The starting design was a nanobody of 126 residues that sat against a largely helical surface of a DUF2521 family protein from Priestia, making most of its contacts through CDR3.

Target sequence: MTVITTFKERRREKEMKYERKVMSGISLEKLYKEMMRYFQPLMFYSTKNNRSVEEGCLDIAVEAFLLGAKYSRFGYYGEQEEKVRARSEKEGKKLVSALFDYLSFWTEDHYELPTGDGLYMLCEAYVDGWWTEGFRFGKKRYALKLS

Starting nanobody: QVQLVESGGGLVQAGGSLRLSCAVSGRTSRLSIMGWFRQAPGKEREFVAGIRWSGGSTYVADSAKGRFTISRDNAKNSVYLQMDSLKPEDTALYYCAAGATDIEDLYYFSGLYHYWGQGTQVTVSS

The predicted pose of the binder on its target:
């Protein structure tokens, strides 16, 4: 009776939460696609056990995107992307560590899931990828603001 | 394993008060932070207040600042949300949540909390 309506309502809520935060710089579909690309085994584990690790991954993705956008002005004025990334290193490392600790909690009893350095490297790549998306989006947006 | 059971919700008139309780059981030695979140129909779940398990530092969302107070009773392993000066827009399902890892100043992200209660309804009539 209301299953389809409930599903659409839950999807709409997530779209409002995440897309509003990133000012339409990325879509919810891209957020899920990248999450699955890095953490597919954990997502299947979460679904099977009726636990949701996806919100943690999505929250961190959005924050990494916003962090990259926050520093994009330096890139607009000519600073190399790598140097700009270094400016935000402490903030970026906090996001990586938070995601790693969160995911490690769920994997520590399941030897078939990624753990330790392997998981940390996945978290680094995931956060860095979203930082880069935010950085590039923010440079483009900053240029439009000035024109 | 940690289990969270909320209680204390109900119907209250605007300007009134309610006190929500969250009974915490199981392996609490690994807990780092407790939080209250709420979700109104058609809206996203939002942070209301949080308290660190060690040290007792508290955080309150701007929408609740000055009206809501979070506290903890170590002897009873319980966390409370005192809600005063309630408004119709406070109407929501209130969830207690627990985080088992240090999330520093990311306490407002519901996605980083490991354990959740089933929620208790708060309805504020005008």
């Amino acid at each position: 009776m209301t299953v389809i309506t409930t599903f659409k309502e839950r999807r709409r809520e997530k779209e409002m939460k995440y897309e509003r935060k990133v000012m339409s710089g990325i879509s919810l579909e891209k957020l899920y696609k990248e999450m699955m690309r890095y953490f597919q085994p954990l997502m299947f584990y979460s679904t099977k056990n009726n636990r949701s690790v996806e919100e943690g991954c999505l929250d961190i993705a959005v924050e990494a995107f916003l962090l990259g956008a926050k520093y994009s002005r330096f890139g607009y004025y000519g600073e190399q992307e790598e140097k700009v990334r270094a400016r935000s290193e402490k903030e970026g490392k906090k996001l990586v560590s938070a995601l790693f600790d969160y995911l490690s909690f769920w994997t520590e009893d399941h030897y078939e899931l990624p753990t330790g350095d392997g998981l940390y490297m996945l978290c680094e790549a995931y956060v860095d990828g979203w930082w880069t998306e935010g950085f590039r989006f923010g440079k483009k947006r900053y240029a439009l603001k000035l024109s | 394993q940690v289990q969270l059971v909320e209680s204390g919700g109900g119907l209250v008139q605007a300007g009134g008060s309610l006190r929500l309780s969250c009974a915490v059981s199981g392996r609490t030695s690994r807990l780092s932070i407790m939080g209250w979140f709420r979700q109104a129909p058609g809206k996203e779940r939002e942070f209301v207040a949080g308290i660190r398990w060690s040290g007792g530092s508290t955080y309150v969302a701007d929408s609740a600042k000055g009206r809501f107070t979070i506290s903890r009773d170590n002897a009873k392993n319980s966390v409370y949300l005192q809600m005063d000066s309630l408004k119709p827009e406070d109407t929501a399902l209130y969830y207690c949540a627990a985080g088992a890892t240090d999330i520093e100043d990311l306490y407002y992200f519901s996605g980083l909390y490991h354990y959740w209660g089933q929620g208790t309804q708060v309805t504020v009539s005008s």

Every structure and binding effect described here is a computed best guess, and none was measured. Residues are numbered sequentially along each chain, without an antibody numbering scheme.

The binder's A100, L112, H114 and Y115 gathered on an aromatic patch formed by target Y102, F105 and W106, with R30 of CDR1 reaching in beside them. Binder F109 lay against target D59 and E63, S110 hydrogen-bonded to target E55, and the backbone of G111 hydrogen-bonded to target G56, D59 and Y102. Earlier in CDR3, T101 rested on target D101, and D105 formed a salt bridge with target K94. From the framework, Q39 reached target E13, and E44 met target K17 and R20.

In simulations of the complex, the first design, D102T+E104L, was predicted to bind less favorably than the starting sequence, which remained the parent. Binder D102 had only grazed target D101, as E104 had target K94, yet the variant could not be placed reliably. Such light contacts do little to explain the loss, and neither substitution can be singled out.

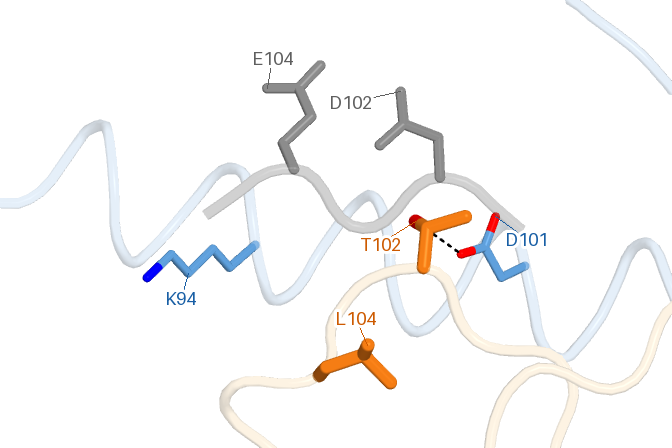
D102T+E104L near target K94 and D101, with old side chains in gray, new ones in orange and target residues in blue. Each close-up shows one of several predicted models, with close polar atoms joined by dashes; the text goes by what most predictions agree on, which may be fewer bonds.

Taken on its own, R30I was predicted to favor binding. The arginine in CDR1 had leaned on target F105 and formed a salt bridge with target E108, while isoleucine kept only the F105 contact. A compact hydrophobic side chain may have suited that ring well enough to outweigh the lost charge pair. R30I entered the parent sequence.

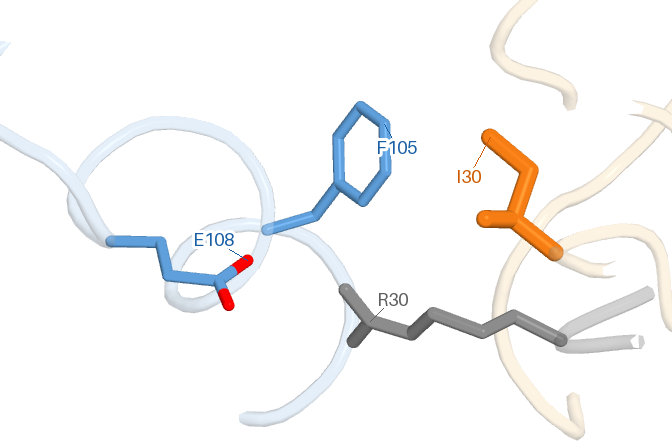
R30I beside target F105 and E108.

The A100P+H114Y change badly hurt modelled binding and was dropped. Binder A100 had touched target F105, and H114 had nestled among target Y102, F105 and W106; afterward, no dependable binding position emerged. Proline restricts the backbone and tyrosine needs more room than histidine, so either could have disturbed the fit of CDR3 on the aromatic patch.

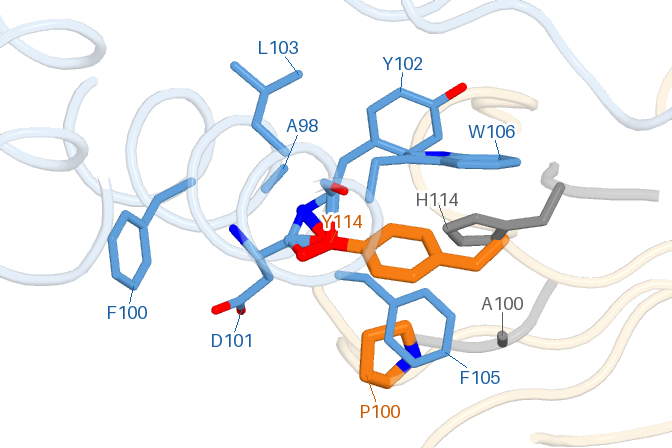
A100P+H114Y with nearby target residues, including Y102, F105 and W106.

For I30V+D102Y, the computed binding outlook was strongly negative, and the parent sequence stood. Binder I30 had rested on target F105, and D102 had skimmed target D101. Valine shortened one side chain while tyrosine replaced a small acid with a large ring, but the variant's position was too uncertain to show which mattered.

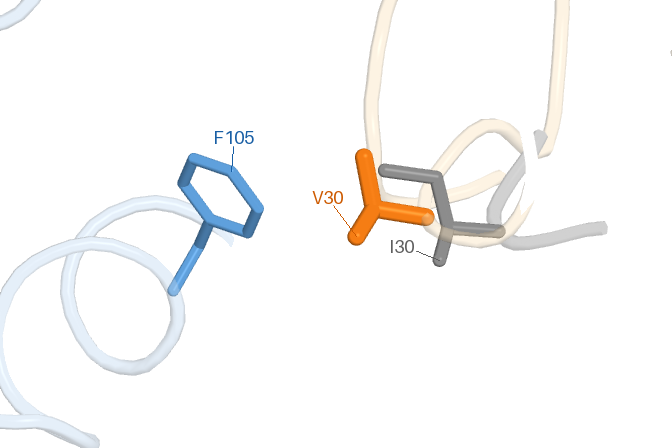
The I30V substitution of I30V+D102Y, beside target F105.

In the H114L variant, the predicted interaction with the target was greatly weakened, so the substitution was set aside. Histidine had contacted target Y102, F105 and W106, whereas with leucine the nanobody had no convincing placement. In this version of the loop, the flat ring or its polar nitrogens may have helped to seat CDR3.

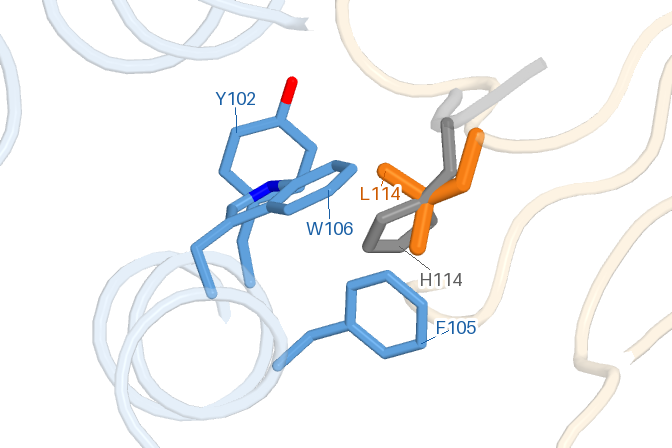
H114L among target Y102, F105 and W106.

The expected affinity of the L106T design trailed that of the parent sequence, which was retained. Leucine in this CDR3 position had lain against target L95, while the smaller threonine met target A98. The nanobody shifted, and its F109 picked up target I60. That gain perhaps failed to repay the lost hydrophobic contact between the leucines.

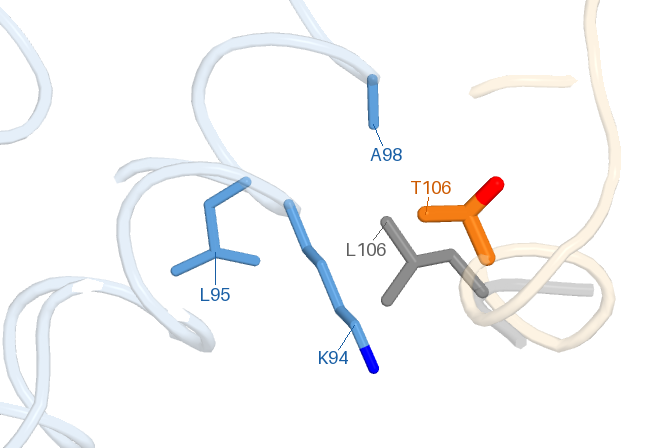
L106T with target K94, L95 and A98.

In simulations, the F109L+H114L variant was predicted to bind more favorably than the parent sequence, which it replaced. Binder F109 had by now been touching only target E63, whereas L109 reached target D59 as well. Binder L114 kept target F105 and W106 but let go of Y102. The nanobody settled differently, its Y108 gaining a hydrogen bond to target E63, Y115 meeting target N49 and framework W116 meeting target R51.

H114L alone had fared very poorly in the same parent, so its effect depended on position 109. A smaller residue there may have allowed a seating that accommodated L114. F109L was never tried alone, so the improvement belongs to the pair.

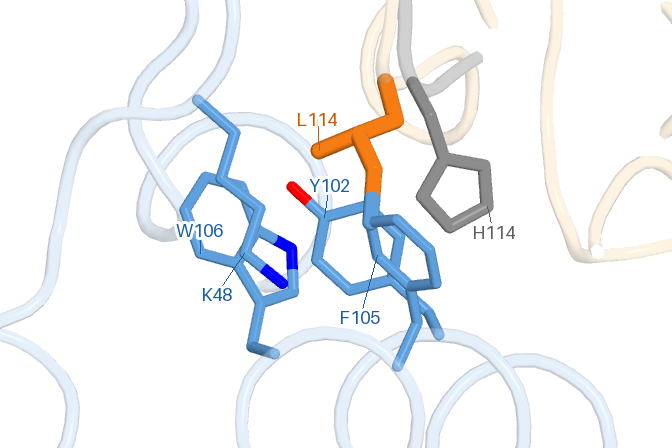
The H114L substitution of F109L+H114L, with target K48, Y102, F105 and W106.

Taken together, T101L+D105W appeared to disfavor binding strongly in the prediction, and neither was kept. Binder T101 had lightly brushed target A98, D101 and Y102, while D105 had lain against target K94 in a salt bridge. The variant could not be docked with confidence. Both substitutions added hydrophobic bulk and one removed a charge, so crowding and lost attraction were both plausible causes.

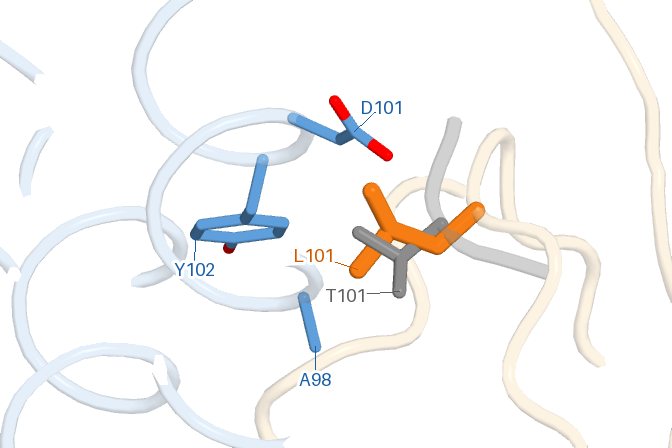
The T101L substitution of T101L+D105W, facing target A98, D101 and Y102.

The L106T change, made this time in the parent sequence carrying L109 and L114, helped predicted binding and was carried forward. As before, the residue traded target L95 for A98. Now, however, binder T101 gained a hydrogen bond to target D101, and binder I103 came to rest on target K94 and S97. The smaller side chain may have let the reseated loop lie closer to this helix. The same local exchange had given opposite outcomes, apparently depending on how the rest of CDR3 responded.

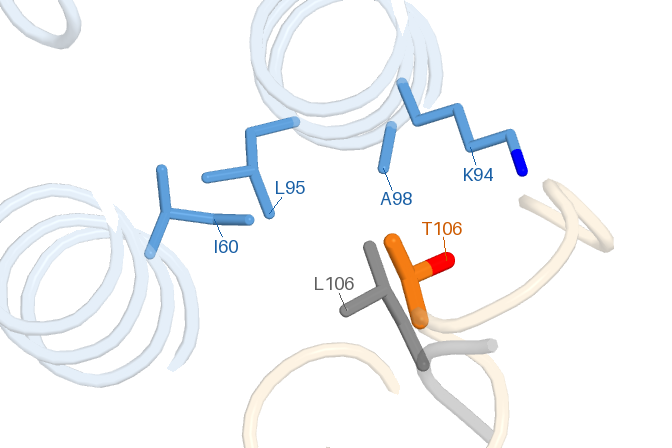
L106T with target I60, K94, L95 and A98.

The modelled binding outlook for G111F was strongly negative, and the parent sequence kept its glycine. Binder G111 had hydrogen-bonded backbone to backbone with target G56, and through its backbone to target D59. With phenylalanine, no trustworthy arrangement was found. Main chains that approach so closely probably leave no room for a ring, and the loop may also have needed glycine's unusual backbone freedom.

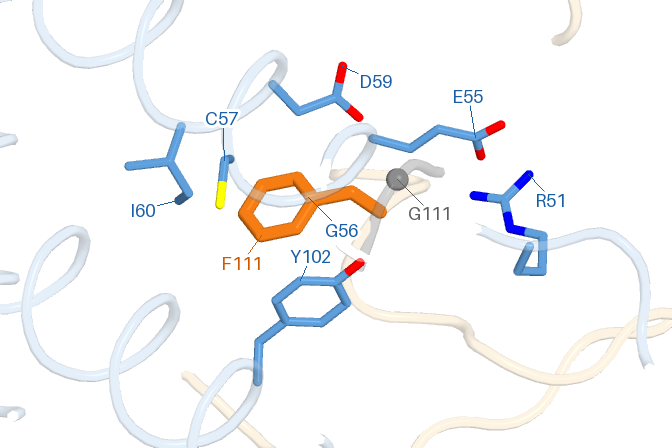
G111F laid onto the parent's pose, near target residues including G56, D59 and Y102.

In the L114Y variant, the computed interaction was greatly weakened, and leucine stayed. In the parent sequence, L114 was by then touching target Y102, F105 and W106. Tyrosine kept all of these and added a hydrogen bond to the backbone of target Y102. Elsewhere, binder D105 gained packing against target K94, and the backbone of binder G111 bonded to target Y102.

Against that, binder T101 lost both its hydrogen bond and its packing with target D101, and binder E104 lost a salt bridge to target K94. The larger ring may have made its local gains at the expense of the earlier stretch of CDR3.

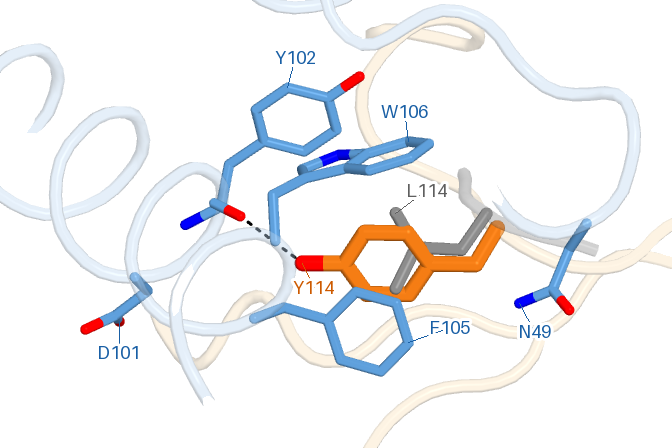
L114Y with target N49, D101, Y102, F105 and W106.

The predicted affinity of the I103V design roughly equalled that of the parent sequence, which was left unchanged. Both side chains contacted target K94, S97 and A98, suggesting that isoleucine's extra carbon added little on this face of the helix.

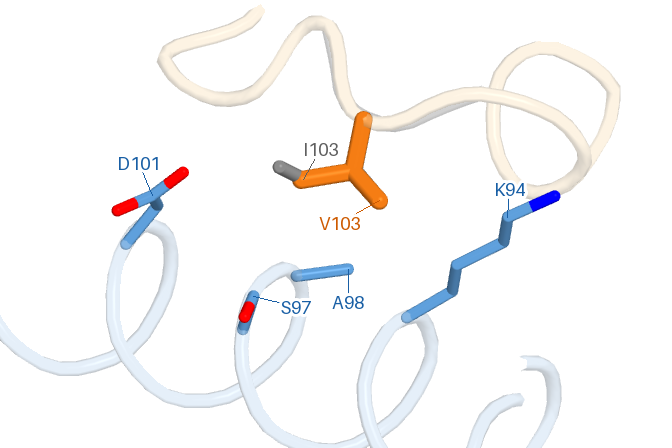
I103V against target K94, S97, A98 and D101.

In simulations, the I103Y+Y115L variant was predicted to bind far less favorably than the parent sequence and was discarded. Binder I103 had fitted against target K94, S97 and A98, and Y115 had spanned target N49 and F105. The variant's placement was unreliable. Tyrosine might have been too large at 103 or leucine too short at 115, but the two effects were not separated.

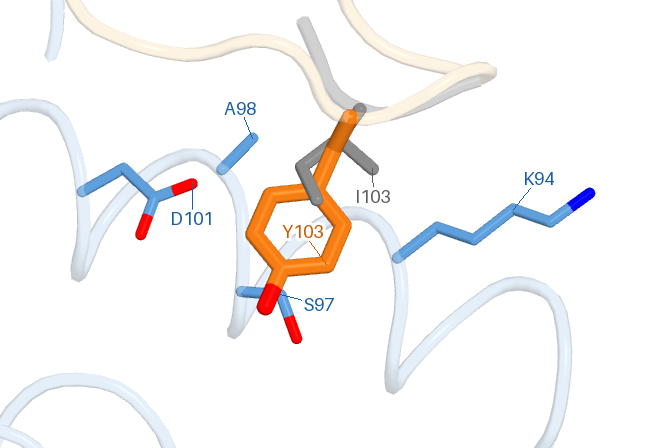
The I103Y substitution of I103Y+Y115L laid onto the parent's pose, with target K94, S97, A98 and D101.

On its own, D105Y was predicted to disfavor binding and was not adopted. Tyrosine still lay against target K94, but the aspartate's salt bridge was gone. Contact with a neutral ring seemed a poorer match for this lysine than an opposite charge.

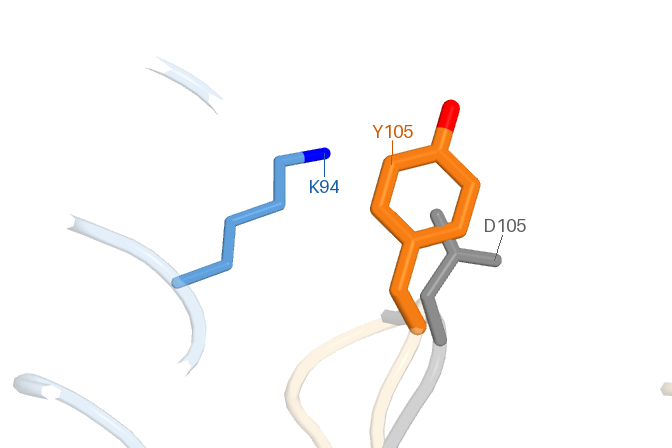
D105Y beside target K94.

The G111Y change severely hurt modelled binding, leaving the parent sequence as it was. Where glycine had made backbone hydrogen bonds to target G56 and D59, tyrosine gave no credible complex. This echoed G111F and supported the inference that the site was too tight for an aromatic side chain.

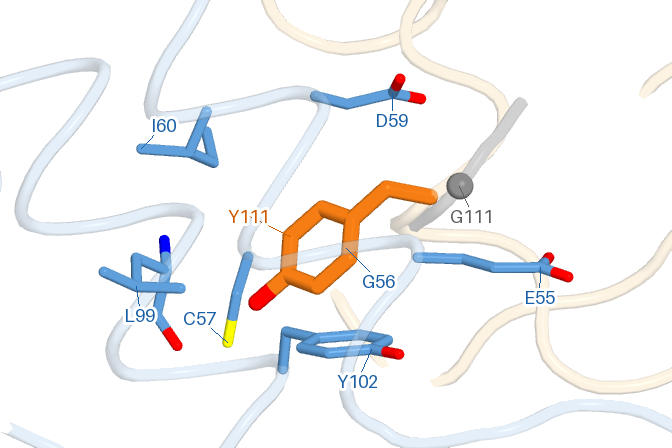
G111Y laid onto the parent's pose, near target residues including G56, D59 and Y102.

The best design overall carried R30I+L106T+F109L+H114L. It was predicted to bind far better than the starting nanobody, and its interface was modelled with confidence.

Final sequence: QVQLVESGGGLVQAGGSLRLSCAVSGRTSILSIMGWFRQAPGKEREFVAGIRWSGGSTYVADSAKGRFTISRDNAKNSVYLQMDSLKPEDTALYYCAAGATDIEDTYYLSGLYLYWGQGTQVTVSS

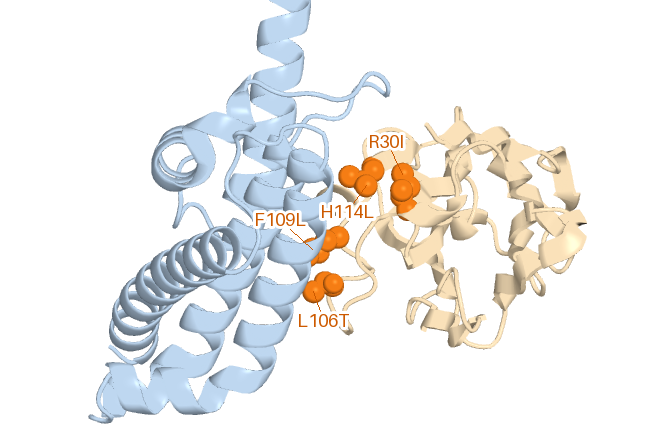
The whole final complex, with the target in pale blue, the binder in pale orange and the side chains that differ from the start as orange spheres.

For this target, the predictions favored a CDR3 that lay close along the helices, mostly through side chains of modest size. Along target K94 to D101, that meant binder T101 for a hydrogen bond, isoleucine or valine at 103, and the acids E104 and D105 paired with target K94. Threonine was preferred at binder position 106 only once L109 and L114 were present. Along target G56 to E63, the favored arrangement used binder G111 for backbone hydrogen bonds, L109 and L112 for packing, and Y108 for a hydrogen bond to target E63. The target's aromatic patch took binder L112, L114 and Y115, while binder W116 and the backbone of Y113 met target R51. Isoleucine was preferred to arginine at binder position 30, although it was not among the final contacts.

The predictions argued against an aromatic residue at binder position 111, tyrosine at 105 or 114, and L114 without L109. Every design that removed an acid from binder position 102, 104 or 105 also fared worse, though only 105 was changed alone. Above all, they favored treating binder positions 106, 109 and 114 as a coupled set, with threonine, leucine and leucine kept together.